Designing a minibinder against an Algiphilus PilZ domain protein

A tryptophan on an exposed strand was the landmark of this site on the target, a PilZ domain-containing protein from Algiphilus. A 92-residue minibinder was modelled against it. All structures and all gains or losses in binding described here were computed, and none was checked by experiment.

Target sequence: MSETDENAQKQQPGLLTLNLPDRGALYAAYMPFIRNGGLFVATTADLALGDEVLLLLTYEQERYSINGKVVWINPRGAQGRRRQGVGVQFSPESAEVQKHFEALLGGMLTSDRPTETM

Starting binder sequence: QLYIDLDEDDNIGHLDYEKKQSDNEIIFIFHKDGYTLVIELTQIGKSPDLVHVFMYPLDKNGNRIAEPDNYALIDAIDISKLAERFMRVAKQ

Here is the predicted structure of the unmutated complex.
Amino acid sequence: MSETDENAQKQQPGLLTLNLPDRGALYAAYMPFIRNGGLFVATTADLALGDEVLLLLTYEQERYSINGKVVWINPRGAQGRRRQGVGVQFSPESAEVQKHFEALLGGMLTSDRPTETM
Amino acid sequence: QLYIDLDEDDNIGHLDYEKKQSDNEIIFIFHKDGYTLVIELTQIGKSPDLVHVFMYPLDKNGNRIAEPDNYALIDAIDISKLAERFMRVAKQ
Repeated sequence: MSETDENAQKQQPGLLTLNLPDRGALYAAYMPFIRNGGLFVATTADLALGDEVLLLLTYEQERYSINGKVVWINPRGAQGRRRQGVGVQFSPESAEVQKHFEALLGGMLTSDRPTETM
Repeated sequence: QLYIDLDEDDNIGHLDYEKKQSDNEIIFIFHKDGYTLVIELTQIGKSPDLVHVFMYPLDKNGNRIAEPDNYALIDAIDISKLAERFMRVAKQ
């Protein structure tokens, strides 16, 4: 009779999806103040700081698969115009994606137009 | 004990700021274009890297204007870029 090992279950990264239809949406989601870059994902999922995630991103029909970590939380409730969600820090191996997005945004990175996080 | 040190390589030295620090909180105060802007990072529980992030301007009487709060892993935040972004938006 074999024992069941309840502790053998593997942890898996959470899955987040994000669709950014245009450069304005990319601007609103991008978090330049996150080391390695970050993207805000509006979600009500129960995520905690430090959670590892796989972010499946579509930007103008281009698909990206980004390993990241939850490093920022806009909590539920008194957010005013801001939505509940999380900021996902890019992993270092996604540095080319970060560089690409910052190049796409260009001068918009100095805009004073509000984003999802500021 | 919360410990946050600005990385000298982040080049925050061009920003005019005050820093106030206690065992569980660091407050940055910026003065730009007649505004006073505050970033407060307050430790959550006993975790050495979890913080509440409060970012708010002060009104002309020195009172905090209400803003939503956030929380973060402090080691993931580039404080100089956070401050630059906040100062840009807060001029609105």

That tryptophan, target W72, was surrounded by binder V53, M55, N70, A72 and I77. Binder Y71 and L73 paired through their backbones with target I73 and V71, while the binder loop from D75 to D78 hydrogen-bonded to target F33 and R35. A binder helix lay across target F33 and the C-terminal tail, which ends at M118.

Substitutions are always in the binder, and each mutant was built on and compared with the incumbent, the best design up to that point.

A72R/R85S/F86H was predicted to bind far worse than the starting design. Binder A72 had sat against target W72, R85 had hydrogen-bonded to target Y27 and the tail backbone, and F86 had grazed target M118. The mutant could not be placed reliably on the target. Arginine may have been too bulky beside the tryptophan, but the three effects could not be separated.

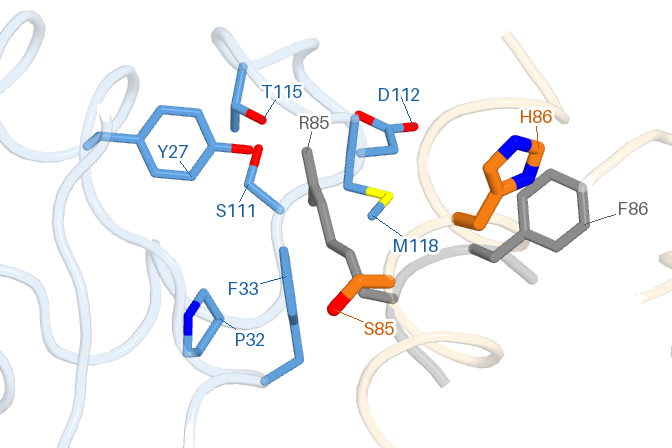
R85S and F86H near target Y27, F33 and M118, with old side chains in gray, new ones in orange and target residues in blue. These views use one predicted model apiece and draw its polar contacts as dashes; only those that persist from model to model count as bonds in the text.

D69P/N70Y/I77P was also expected to be a much weaker binder. The new tyrosine reached target W72, M118 and R82 but gave up the hydrogen bond to target N74, and the backbone bond from binder Y71 to target I73 disappeared. P77 lost both the contact with target W72 and the backbone bond to R35. Proline has no amide hydrogen and restricts the backbone, so it plausibly disturbed this region.

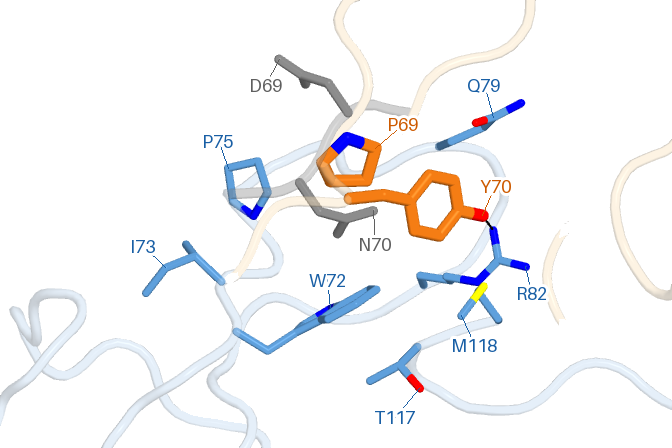
N70Y and D69P beside target W72, I73, Q79 and R82.

V53Y was predicted to be harmful. The valine had rested on target W72, whereas the tyrosine made no lasting contact with the target. Since this was a lone substitution, it suggested that the large ring could not fit where the compact valine had.

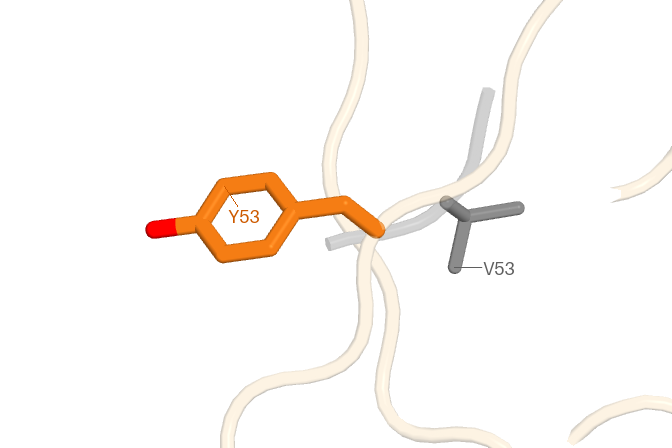
V53Y, with the old binder overlaid on the new pose and no target residue near enough to draw.

A76M gave a poorer predicted binder. Methionine kept the backbone bond to target R35 and the contact with V71, and it reached target Q89 as well. However, binder V53 came off target W72, and binder R85 lost its bonds to target Y27 and S111. The longer side chain probably nudged the binder out of position.

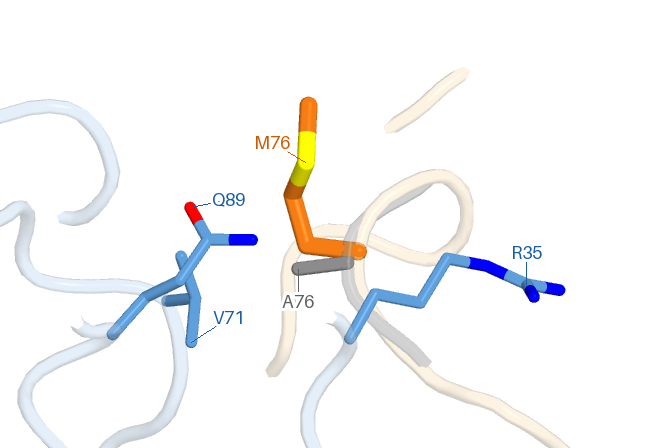
A76M among target R35, V71 and Q89.

D69V/L82F/Q92E was predicted to bind worse. Phenylalanine kept the leucine's contacts with target F33 and M118 and added W72, but binder V53 and V89 lost their contacts with target W72 and M118, respectively. E92 put a negative charge beside target D112, while V69 stayed at the fringe. Crowding, repulsion or both may have been responsible.

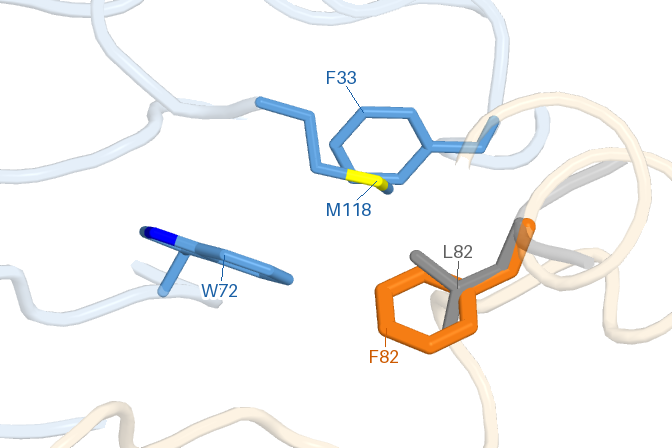
L82F next to target F33, W72 and M118.

D69E/L82I/R85E was predicted to be harmless. E85 gave up the arginine's hydrogen bonds and lay against target P32, F33 and M118, I82 traded target M118 for W72, and E69 remained marginal. Salt bridges appeared from binder E67 to target R82 and from binder D78 to target R35, perhaps offsetting the losses. With no gain, the starting design remained the incumbent.

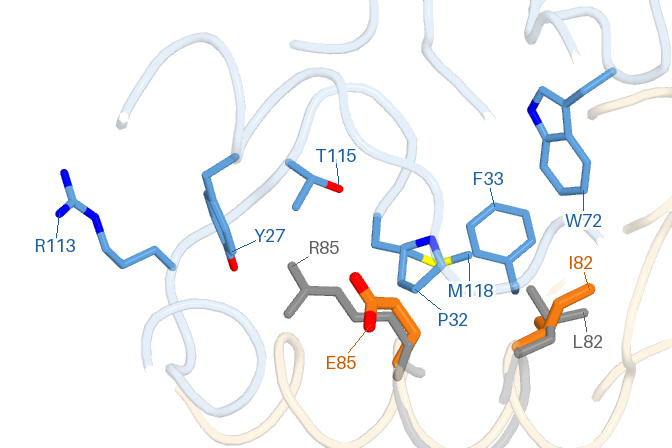
R85E and L82I with target Y27, P32, F33, W72 and M118.

V53P/Y71N/A72G was expected to be a weaker binder. P53 and G72 only brushed target W72. N71 kept the backbone pairing but lost the ring's contacts with target I73 and P75. All three substitutions reduced nonpolar contact, and proline and glycine are poor strand formers, so any of them could have contributed.

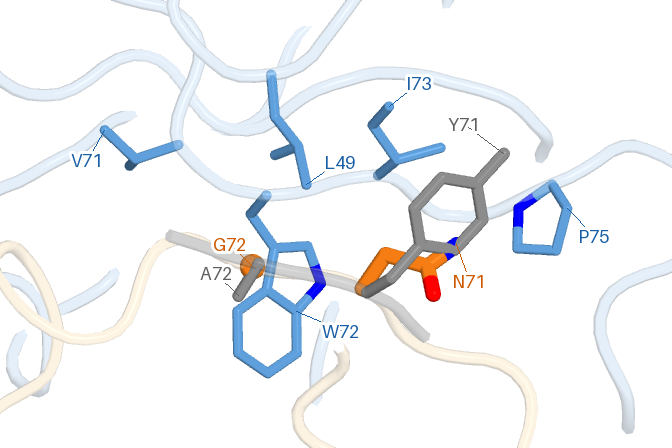
Y71N and A72G along target V71, W72, I73 and P75.

The prediction for N70Q/L73F/R88K was worse binding. Glutamine stayed on target W72 but lost the bond to N74. F73 kept its backbone pairing while exchanging target K69 for G50, and K88 retained the bond to target T110 but no longer touched S111. Binder V53 again left target W72. No single culprit stood out.

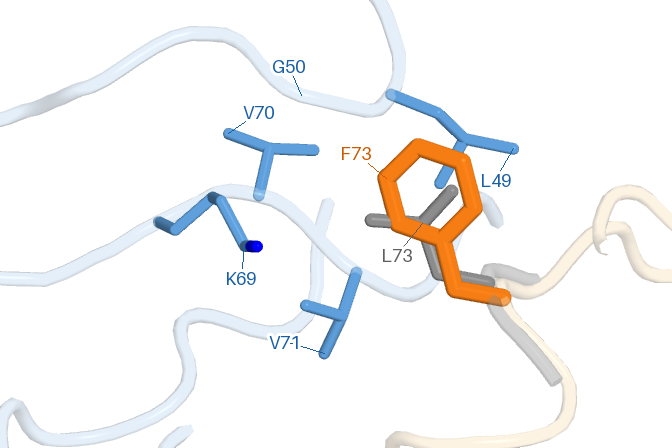
L73F near target L49, G50, K69 and V71.

F54Y/D75E/R85Y was a poorer predicted binder. Position 54 had no stable target contact with either ring, and E75 preserved the backbone bond to target R35. Y85 replaced the arginine's hydrogen bonds with one to target T115 and spread over P32, F33 and the tail, while binder L82 lost target M118. The bulky ring may have shifted the tail unfavorably, though it was not tested alone.

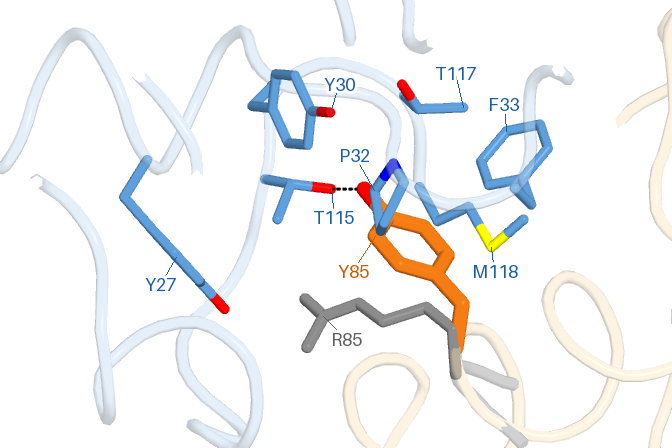
R85Y against target P32, F33, T115 and M118.

P68L was predicted to bind better and became the incumbent. Proline had touched target Q79 and R82, and leucine kept only R82. Nearby, binder N70 gained a hydrogen bond to the backbone of target I73, although binder R85 lost its bond to target M118. Removing the proline may have let the strand settle more closely against the target.

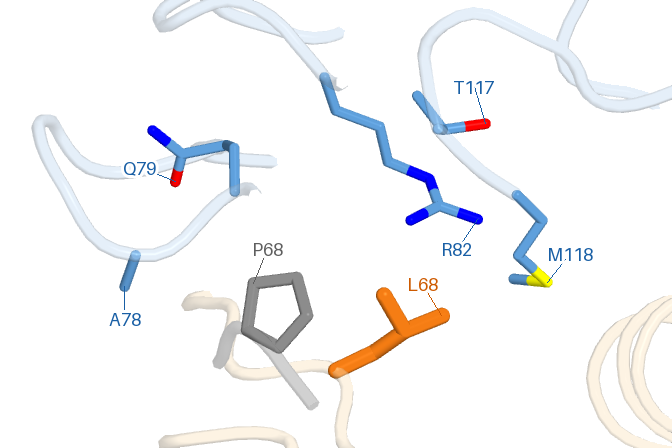
P68L beside target Q79 and R82.

R64K/L68T/D69L was expected to be a stronger binder than that incumbent and replaced it. Local contacts hardly changed: position 64 stayed off the target, T68 still met target R82, and L69 only skimmed target P75. Elsewhere, binder M55 gained contact with target W72, and binder K91 formed a salt bridge with target D112. Threonine suits strands and may have steadied this one, but the contacts did not reveal which substitution helped.

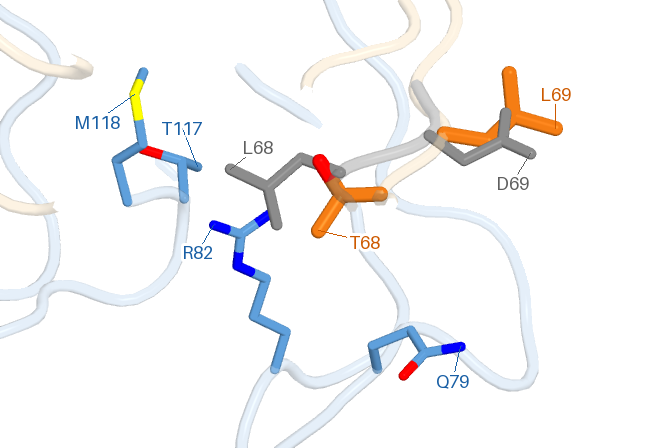
L68T and D69L near target Q79, R82 and M118.

E40A left predicted binding about the same and was not kept. Neither side chain at this strand position engaged the target, and the lost packing between binder K91 and target D112 carried no evident cost.

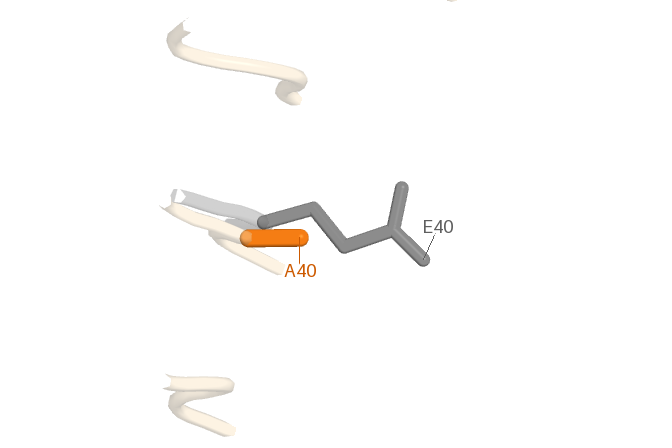
E40A, with no target residue close enough to be shown.

N70S/D75E/D78N was predicted to be neither helpful nor harmful. Serine kept the contact with target W72 and the bond to N74, and swapped the bond to target I73 for one to R82, which binder T68 now also hydrogen-bonded. E75 and N78 preserved their bonds to target R35 and F33, as might be expected when the binder's backbone supplies them.

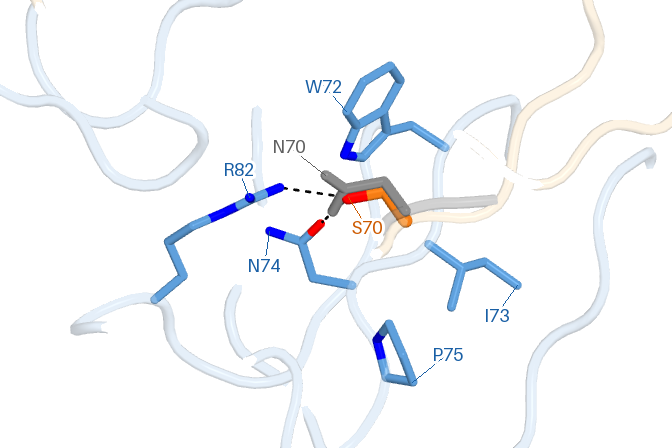
N70S among target W72, I73, N74 and R82.

I77V/F86I/R88L was predicted to bind worse. V77 kept the isoleucine's contacts, and I86 sat more firmly on target M118. Leucine could not reproduce the arginine's hydrogen bond to the target T110 backbone, and it lost S111 and D112. The binder K91 salt bridge and the binder V53 contact with target W72 also vanished. A weaker polar hold on the tail was one plausible cause.

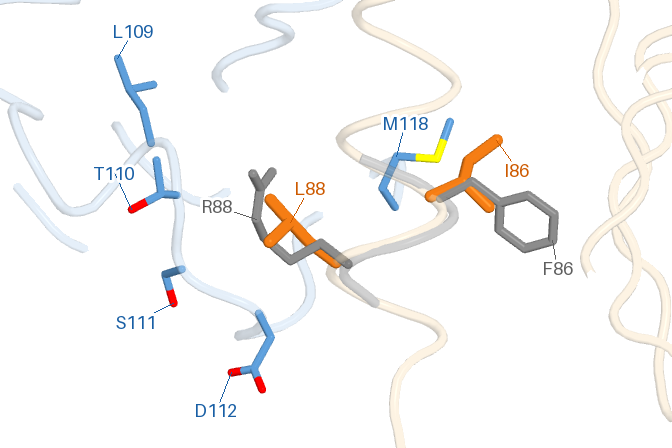
R88L and F86I by target T110, S111, D112 and M118.

D10P/N70S/D78N was expected to bind about as well as the incumbent. Binder D10 had formed a salt bridge with target R35 in the starting design, but that was already absent, so proline had no contact to break. S70 hydrogen-bonded to target W72 and N74, and N78 behaved like the aspartate.

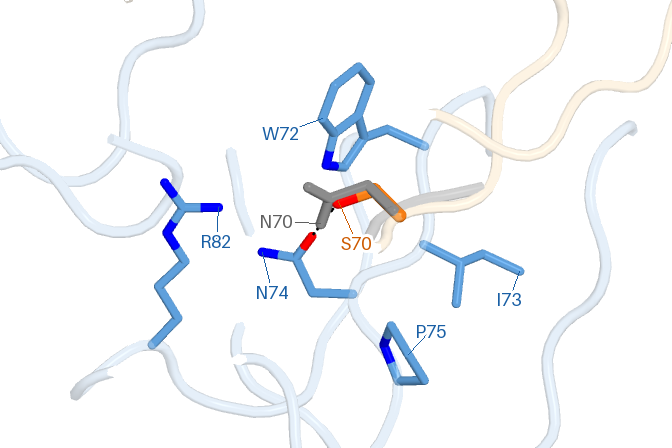
N70S alongside target W72, N74 and R82.

Q1R/N70S/R85H made no appreciable difference to predicted binding. Position 1 stayed away from the target, and S70 again held target N74. Histidine lost the arginine's hydrogen bonds but lay on target P32, F33 and M118 and bonded to T115. These contacts resembled those of Y85, so they did not explain why the two mutants fared differently.

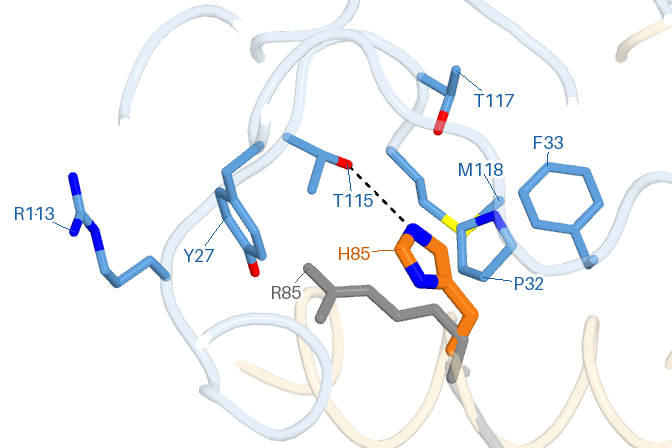
R85H near target Y27, P32, F33, T115 and M118.

D10E was predicted to be harmless. Even with its extra methylene, glutamate found no lasting partner on the target, just like the incumbent's aspartate.

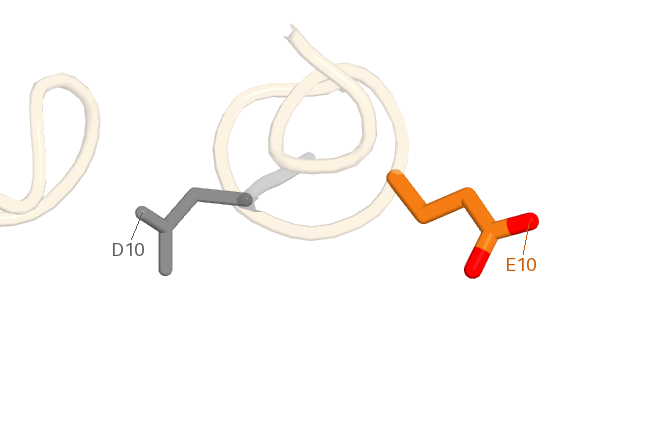
D10E, with the old binder superimposed on the new pose and no target residue in drawing range.

L73E/K81P/F86Y was an equally good predicted binder and did not displace the incumbent. E73 kept the backbone pairing with target V71 and added a salt bridge to K69 and a hydrogen bond to the G50 backbone. P81 still touched target F33, and Y86 remained marginal at target M118. Binder D78 gained a salt bridge with target R35 while I77 lost its backbone bond there, so gains and losses may have cancelled.

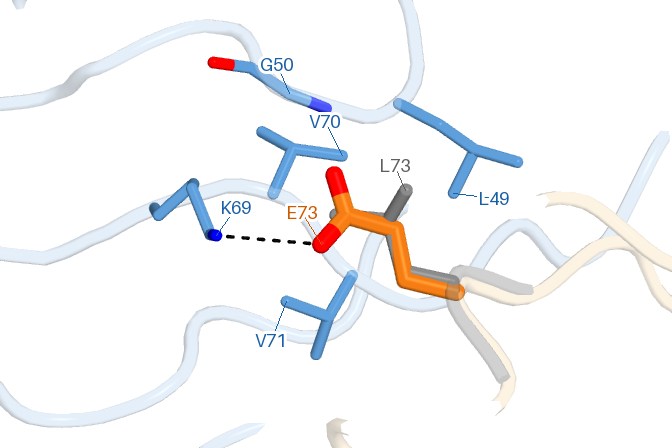
L73E facing target G50, K69 and V71.

The best design overall came from P68L followed by R64K/L68T/D69L. It differed from the start by R64K/P68T/D69L, had a confidently modelled interface and was predicted to bind far better.

Final binder sequence: QLYIDLDEDDNIGHLDYEKKQSDNEIIFIFHKDGYTLVIELTQIGKSPDLVHVFMYPLDKNGNKIAETLNYALIDAIDISKLAERFMRVAKQ

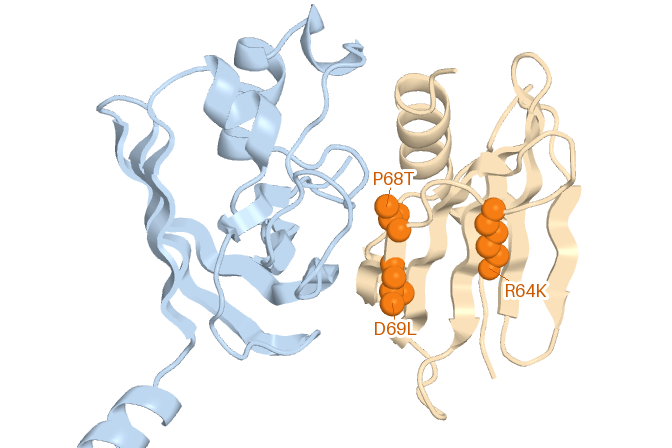
The whole final complex, with the target in pale blue, the binder in pale orange and the side chains that differ from the start as orange spheres.

The predictions favored a close fit around target W72, supplied by binder V53, M55, A72 and I77. Every mutant that lost the V53 contact was predicted to bind worse. Position 70 did best with a small polar residue, asparagine or serine, that could hydrogen-bond to target N74. Tyrosine at 53 and methionine at 76 were each unfavorable alone, so extra bulk there is best avoided.

They also favored intact backbone bonds from binder 71 and 73 to the target strand, and from the 75 to 78 loop to target F33 and R35. Tyrosine at 71 covered target I73 and P75, and leucine or glutamate suited 73. Position 68 did better without proline, and prolines at 53, 69 and 77 appeared only in poorer predicted binders.

On the helix, the favored designs had an aliphatic residue at 82 against target F33, valine at 89 by target M118, arginine at 88 beside the target backbone around T110, and lysine at 91 facing target D112, where an added negative charge looked unwise. Position 85 was more forgiving than its hydrogen bonds implied, accepting glutamate or histidine in combination with other substitutions, although the best predicted binder kept arginine.